Binding a GNAT-family N-acetylglutamate synthase

A phenylalanine on one of the target's helices stands out at this site, ringed by hydrophobic side chains of a 67-residue starting minibinder. The target is a GNAT-family N-acetylglutamate synthase from Sphingobacteriaceae. All structures and outcomes here are a model's predictions of binding, not measurements.

Target sequence: MEIIQLKSITETEALEIHSLSNQLGYANDFDSLLGRLKEIITLKDHTIFVAKADDKIVGWLHCLVCMRVESPLFVEVTGLVVDENVRGKQIGKKLIEASKSWSQDRDISIMRIRCNVLRTESHKFYKALGFSSSKEQKVFELSL

Starting binder: NRRISIEEAFRRVFRLDGGDANIFLNLLEVMSAEQLEAGIEVIRALDASEEDKQAVIEYLEALKAQQ

Modelled complex:
Amino acid sequence: MEIIQLKSITETEALEIHSLSNQLGYANDFDSLLGRLKEIITLKDHTIFVAKADDKIVGWLHCLVCMRVESPLFVEVTGLVVDENVRGKQIGKKLIEASKSWSQDRDISIMRIRCNVLRTESHKFYKALGFSSSKEQKVFELSL
Amino acid sequence: NRRISIEEAFRRVFRLDGGDANIFLNLLEVMSAEQLEAGIEVIRALDASEEDKQAVIEYLEALKAQQ
Repeated sequence: MEIIQLKSITETEALEIHSLSNQLGYANDFDSLLGRLKEIITLKDHTIFVAKADDKIVGWLHCLVCMRVESPLFVEVTGLVVDENVRGKQIGKKLIEASKSWSQDRDISIMRIRCNVLRTESHKFYKALGFSSSKEQKVFELSL
Repeated sequence: NRRISIEEAFRRVFRLDGGDANIFLNLLEVMSAEQLEAGIEVIRALDASEEDKQAVIEYLEALKAQQ
């Protein structure tokens, strides 16, 4: 098993990533997903790491540098997926370690991951895992 | 014997969407044994199916053993 930073993407690799997204219940159109992947890998402030086992992508992580006027730079992990059939084999750990190295190479020491959390009692679990006191935000969308 | 996936058990215990559950399951792999042990104690106290809680606890115990 190896971790690779995506620099180009084949149709087969895009199909494998699409299949992993389907495991999560996302209804992604393949051509739209392929287009986004091709664009993302050309951006210097973005990267996608993939985990390959037996020449198949079994996990991926997408992260990007975030800039805000009011705060220092941070890296946000916007996607982190591992095939449920290979859970518990440290693939997620290796993907996260690659993103940490990528961030550190850019002199960025803060990495953010966002999740929906529906239960207040679960906050004790997240704190026990070492997460800082998180703020909760509502996301409002306006169709343009 | 349990037959549900760890993803499903985790989603039920924490009421997470599939993508969120996948992210947290991956984050667990970077946790220390001490952090995982603390998480297990919190799970024992949660108001959720005992079967689902046990599946998650067994998974965290397995991750601890890999340390």

Replacements are always in the binder. Each design is made from and compared with the parent, the best design so far.

1. Q: What do I6Y in helix 1 and I23V in helix 2 do? A: Predicted affinity is about the same, so the parent stays. Y6 only grazes target R87, which I6 rests against, and the smaller V23 touches target L80 instead of C115. Both positions seem to allow some variation.

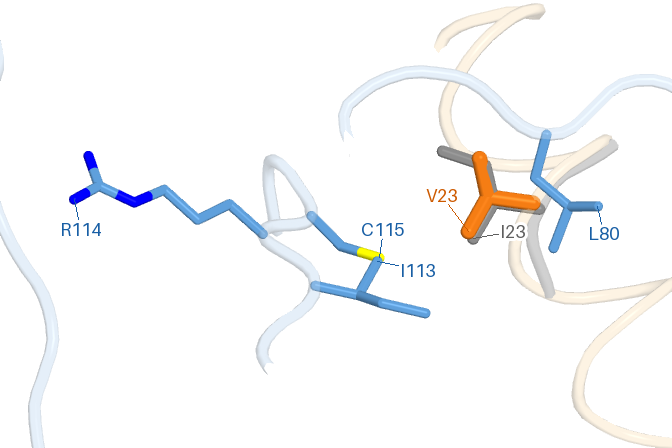
I23V, with the old side chain gray, the new one orange, and target L80, I113, R114 and C115 blue. Throughout, dashed lines are the polar contacts of just the one model drawn; the discussion ignores those that don't recur across predictions.

2. Q: How do N22I, G39W and L60M, in helices 2, 3 and 4, fare? A: The design ranks far lower, and the model cannot place it reliably. In the parent, N22 hydrogen-bonds to the backbone of target V82, while G39 and L60 lie by target F125. Isoleucine cannot make that bond and tryptophan may crowd the interface, but neither cause is isolated.

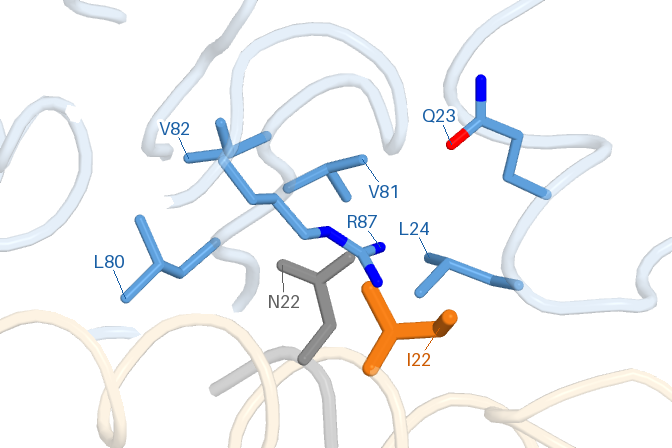
N22I among target L24, V81, V82 and R87.

3. Q: What follows from E7I in helix 1 and R15V in the next loop? A: The ranking hardly moves, and neither is kept. I7 gives up a salt bridge to target R87, but the pair also removes like charges beside target E84 and R119, and V15 lies against target L118 and R119. These effects may cancel.

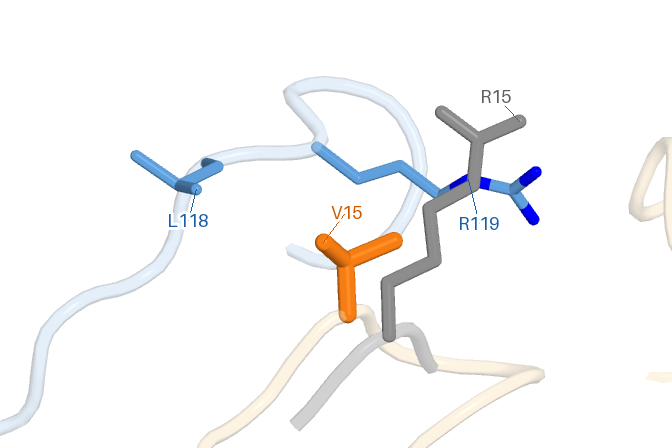
R15V beside target L118 and R119.

4. Q: What about E7N, F24M, M31K and G39A together? A: By the model, binding is about as likely as before, and the parent stands. N7 trades the salt bridge for hydrogen bonds to target E84 and R87. M24 keeps the ring's contacts with target C115, Y126 and F131, suggesting that aromaticity is optional there. K31 bonds to the backbone of target L129 and A39 meets target F125, without net benefit.

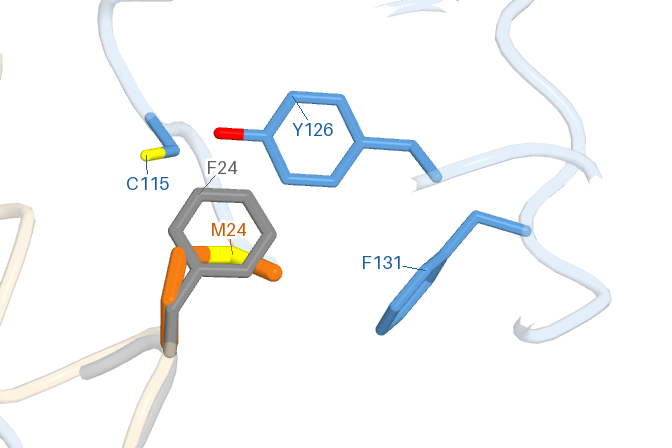
F24M against target C115, Y126 and F131.

5. Q: How does a design with F24I and N26V in helix 2, plus M31Y just beyond, rank? A: Lower, with no dependable bound structure. The parent's N26 hydrogen-bonds to target R87, which valine's side chain cannot do, and branched isoleucine may fill the space by target Y126 and F131 less well than phenylalanine or methionine. Y31 could also contribute.

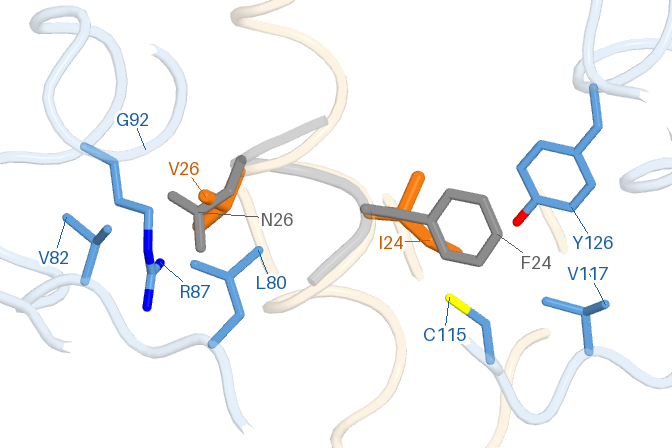
N26V and F24I with target L80, V82, R87, C115 and Y126.

6. Q: What is the effect of V13W, F14S, G19M and I43M? A: Predicted affinity holds level, and nothing is carried forward. In helix 1, S14 loses the packing against target S122 and F125, but neighbouring W13 takes it over, perhaps compensating. M19 reaches a patch including target L24, Y26 and W60, while M43 stays on target F125. Added contact need not raise the ranking.

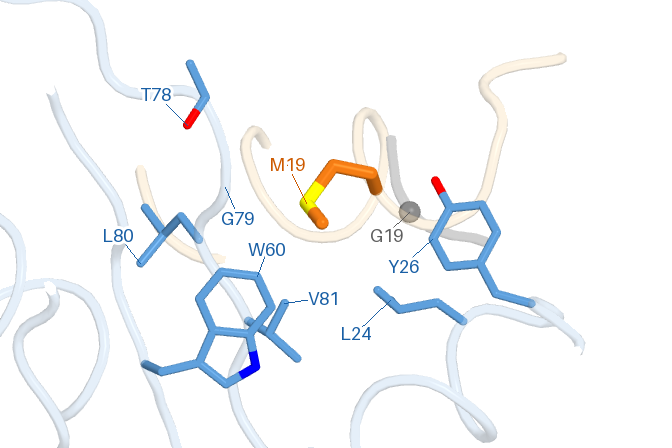
G19M near target L24, Y26, W60, G79 and V81.

7. Q: What happens with R15Y in the loop and N22Y in helix 2? A: The pair is expected to hurt badly, and its placement is uncertain. N22 sits against target L24 and V81, where a tyrosine ring may be too large. Position 15 accepts valine in design 3, so suspicion leans toward position 22, without proof.

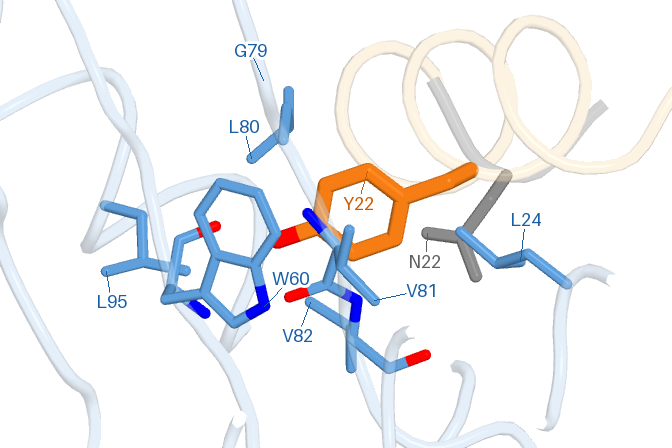
N22Y laid onto the parent's pose, with target L24, W60, V81 and V82.

8. Q: Where do L28I and E29W in helix 2, with Y59I in helix 4, lead? A: To far lower predicted affinity, with no trustworthy pose. The parent's E29 hydrogen-bonds to the backbone of target G88, I91, G92 and K93, where a loop enters a helix. Such sites suit a carboxylate, so tryptophan is probably a poor match. Losing Y59's bond to target G88, or reshaping L28 beside target F125, may add to the cost.

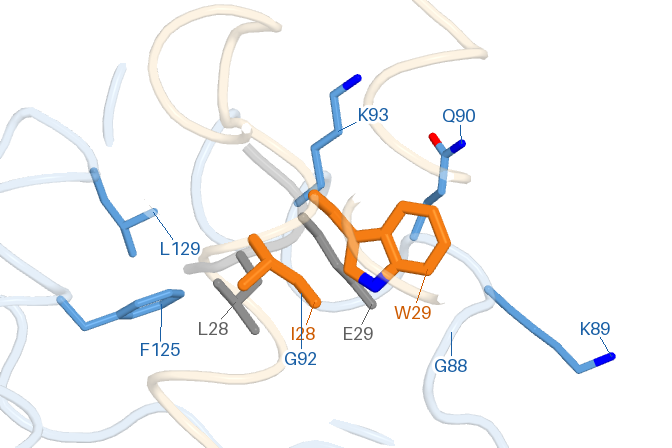
E29W and L28I with target G88, G92, K93, F125 and L129.

9. Q: How do V30A in helix 2 and V42L and I43V in helix 3 compare with the parent? A: The model finds binding less likely and settles on no clear arrangement. Alanine may be too short to cover target K93 and I96 as V30 does. The other replacements alter packing around target F125, so the cause remains open.

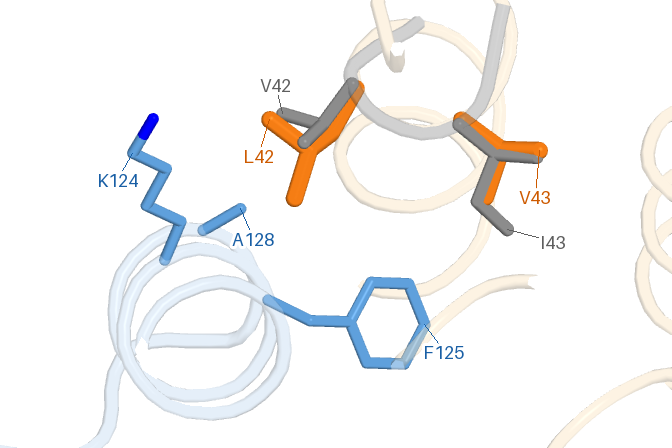
V42L and I43V by target K124, F125 and A128.

10. Q: What do I6V and V42E change? A: Little in the ranking, so the parent remains. V6 loses steady contact with target R87, again suggesting a minor role for this position. E42 lies against target K124 and F125 as valine does, and the nearby lysine may make its charge tolerable.

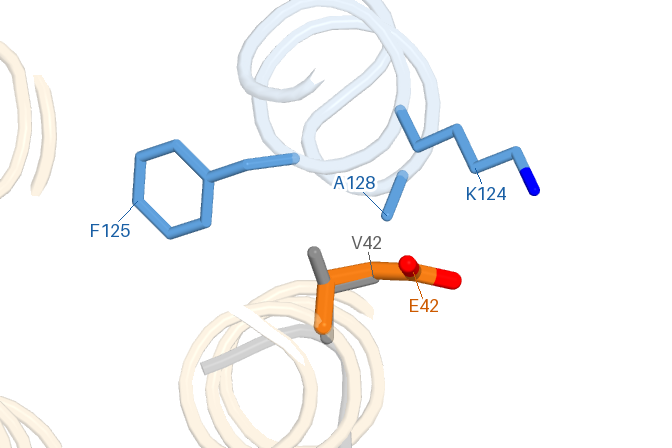
V42E next to target K124, F125 and A128.

11. Q: What is predicted for E7H, D20K, M31Y and V42L? A: They are expected to hurt, and no reliable complex emerges. D20, early in helix 2, hydrogen-bonds to the backbone of target N116, a role that a long, positive lysine may not fill. However, M31Y and V42L each appear in another lower-ranked design, so D20K cannot take sole blame.

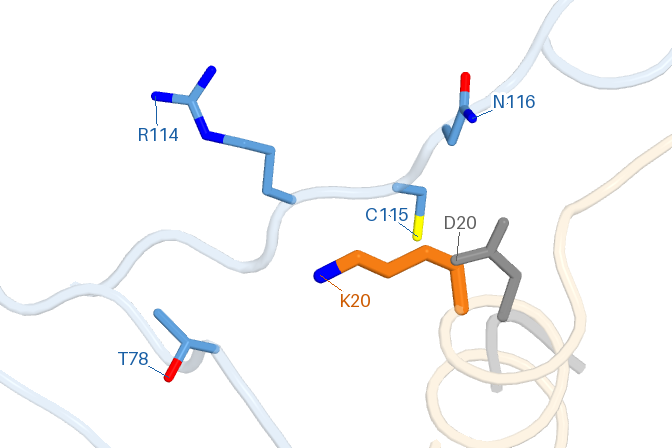
D20K near target T78, R114, C115 and N116.

12. Q: How do F10Y in helix 1 and L27F in helix 2 fare? A: Predicted affinity is higher, and this becomes the parent. Y10 stays on target F125 and adds a hydrogen bond to target Y126. F27 keeps leucine's contacts with target I113 and F131 and also reaches L80, I96 and M111, apparently filling that hydrophobic pocket more fully. Either replacement, or both, could be responsible.

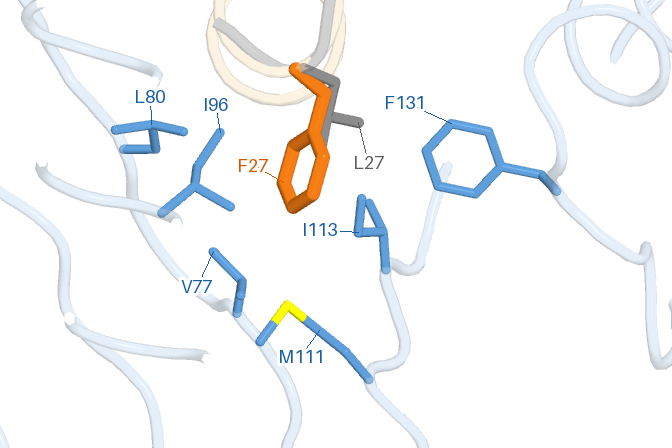
L27F among target L80, I96, M111, I113 and F131.

13. Q: What comes of N26H and L28Y, both in helix 2? A: The design ranks far lower. H26 keeps asparagine's contacts with target L80, V82 and G92, and Y28 touches target L129 as well as F125, so local contacts do not explain the drop. Binder Y10 loses its packing on target F125, hinting that the larger side chains disturb the fit elsewhere.

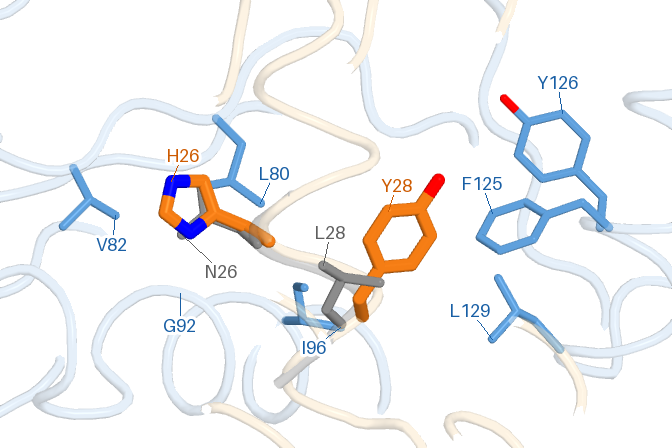
N26H and L28Y with target L80, V82, G92, F125 and L129.

14. Q: What about the loop replacements L16E and L46M, with E37Q and A45E in helix 3? A: This design is more likely to bind, by the model, and all four pass into the new parent. E16 retains leucine's contact with target L118 and adds a hydrogen bond to target Y126, a plausible but unisolated source of the gain. Q37 makes no steady contact, while E45 brushes target E121 and M46 stays against it.

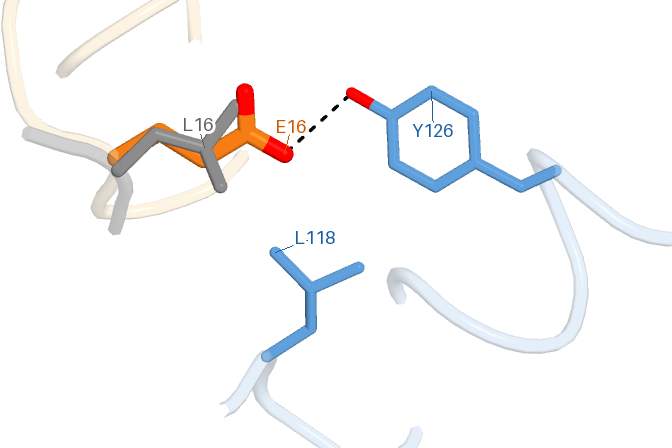
L16E beside target L118 and Y126.

15. Q: How do R15E and D17S in the loop, with N22F and I23M in helix 2, turn out? A: Predicted affinity is far lower, and the binding mode is unresolved. In the parent, D17 hydrogen-bonds to target N116, I23 touches target L80 and I113, and N22 touches target L24. Once more a larger, less polar residue at 22 accompanies a steep fall, which suggests limited room, though the other replacements may matter.

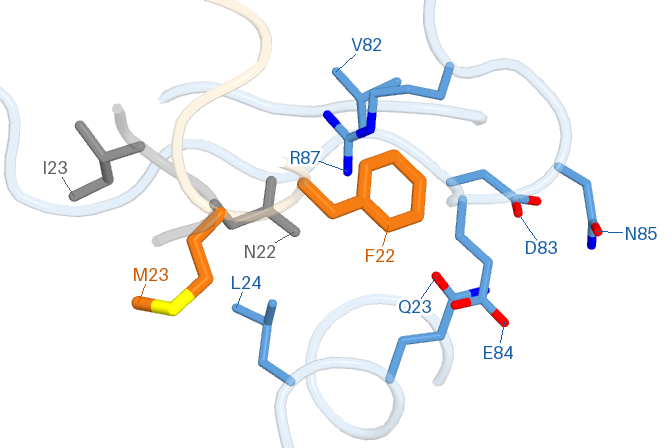
N22F and I23M laid onto the parent's pose, with target L24, V82, E84 and R87.

16. Q: What results from D20H in helix 2 and Y59N in helix 4? A: The model rates binding much less likely. H20 still touches target C115 but lacks aspartate's bond to the N116 backbone, and the short N59 loses tyrosine's contact with target R87. Binder Y10 and N26 also lose hydrogen bonds, so the disturbance appears to spread.

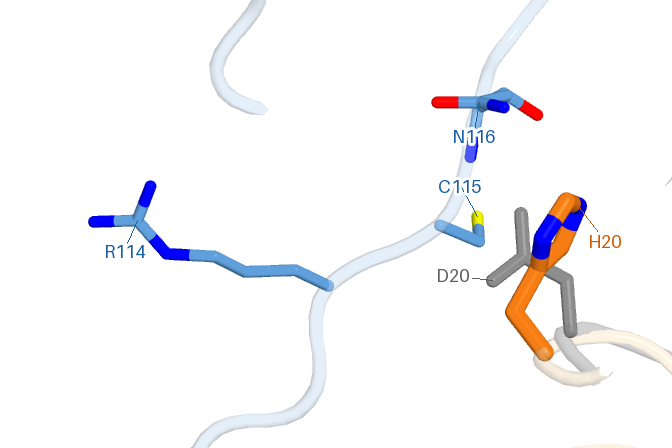
D20H by target R114, C115 and N116.

17. Q: How do F14M, G18A and I43V, in helices 1, 2 and 3, rank? A: Higher, and all three are kept. M14 preserves the contacts with target S122 and F125, and V43 remains on F125. A18's methyl group rests on target L24, which glycine hardly reaches, and alanine may also steady the helix. Their separate contributions are unknown.

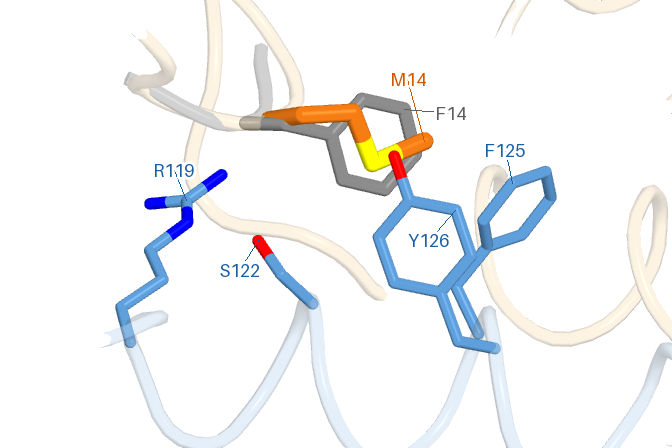
F14M with target R119, S122, F125 and Y126.

Design 17 is the best overall, ranking far above the start with a confidently predicted interface. It carries F10Y, F14M, L16E, G18A, L27F, E37Q, I43V, A45E and L46M.

Final binder: NRRISIEEAYRRVMREDAGDANIFLNFLEVMSAEQLQAGIEVVREMDASEEDKQAVIEYLEALKAQQ

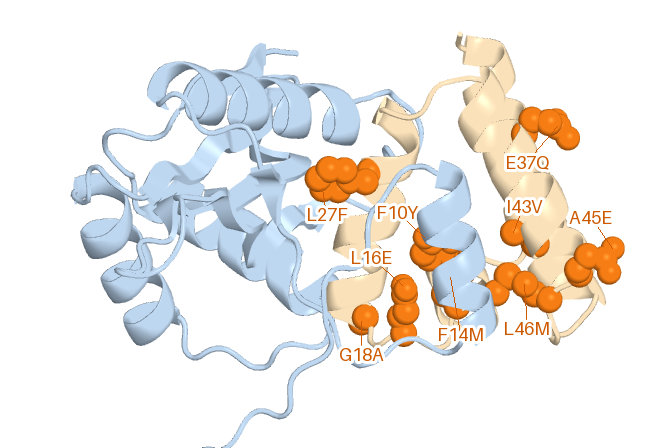
The final complex, with the target pale blue, the binder pale orange and side chains that differ from the start as orange spheres.

The predictions favor hydrophobic cover for target F125 from binder positions 10, 14, 28, 42, 43 and 60, with some freedom in side-chain identity. On helix 2, they favor phenylalanine at 27 for the pocket around target I113 and F131, phenylalanine or methionine at 24, and a small alanine at 18. The best design also offers target Y126 hydrogen bonds from Y10 and E16, although each gain comes from grouped replacements.

The predictions also favor keeping the binder's polar D20, N22, N26 and E29, with the two acids bonding to target backbone, and Y59 against target R87. The changes to avoid, as far as combined replacements can show, are bulky hydrophobic residues at 22 or 29, loss of aspartate at 20 or asparagine at 26, and smaller side chains at 59.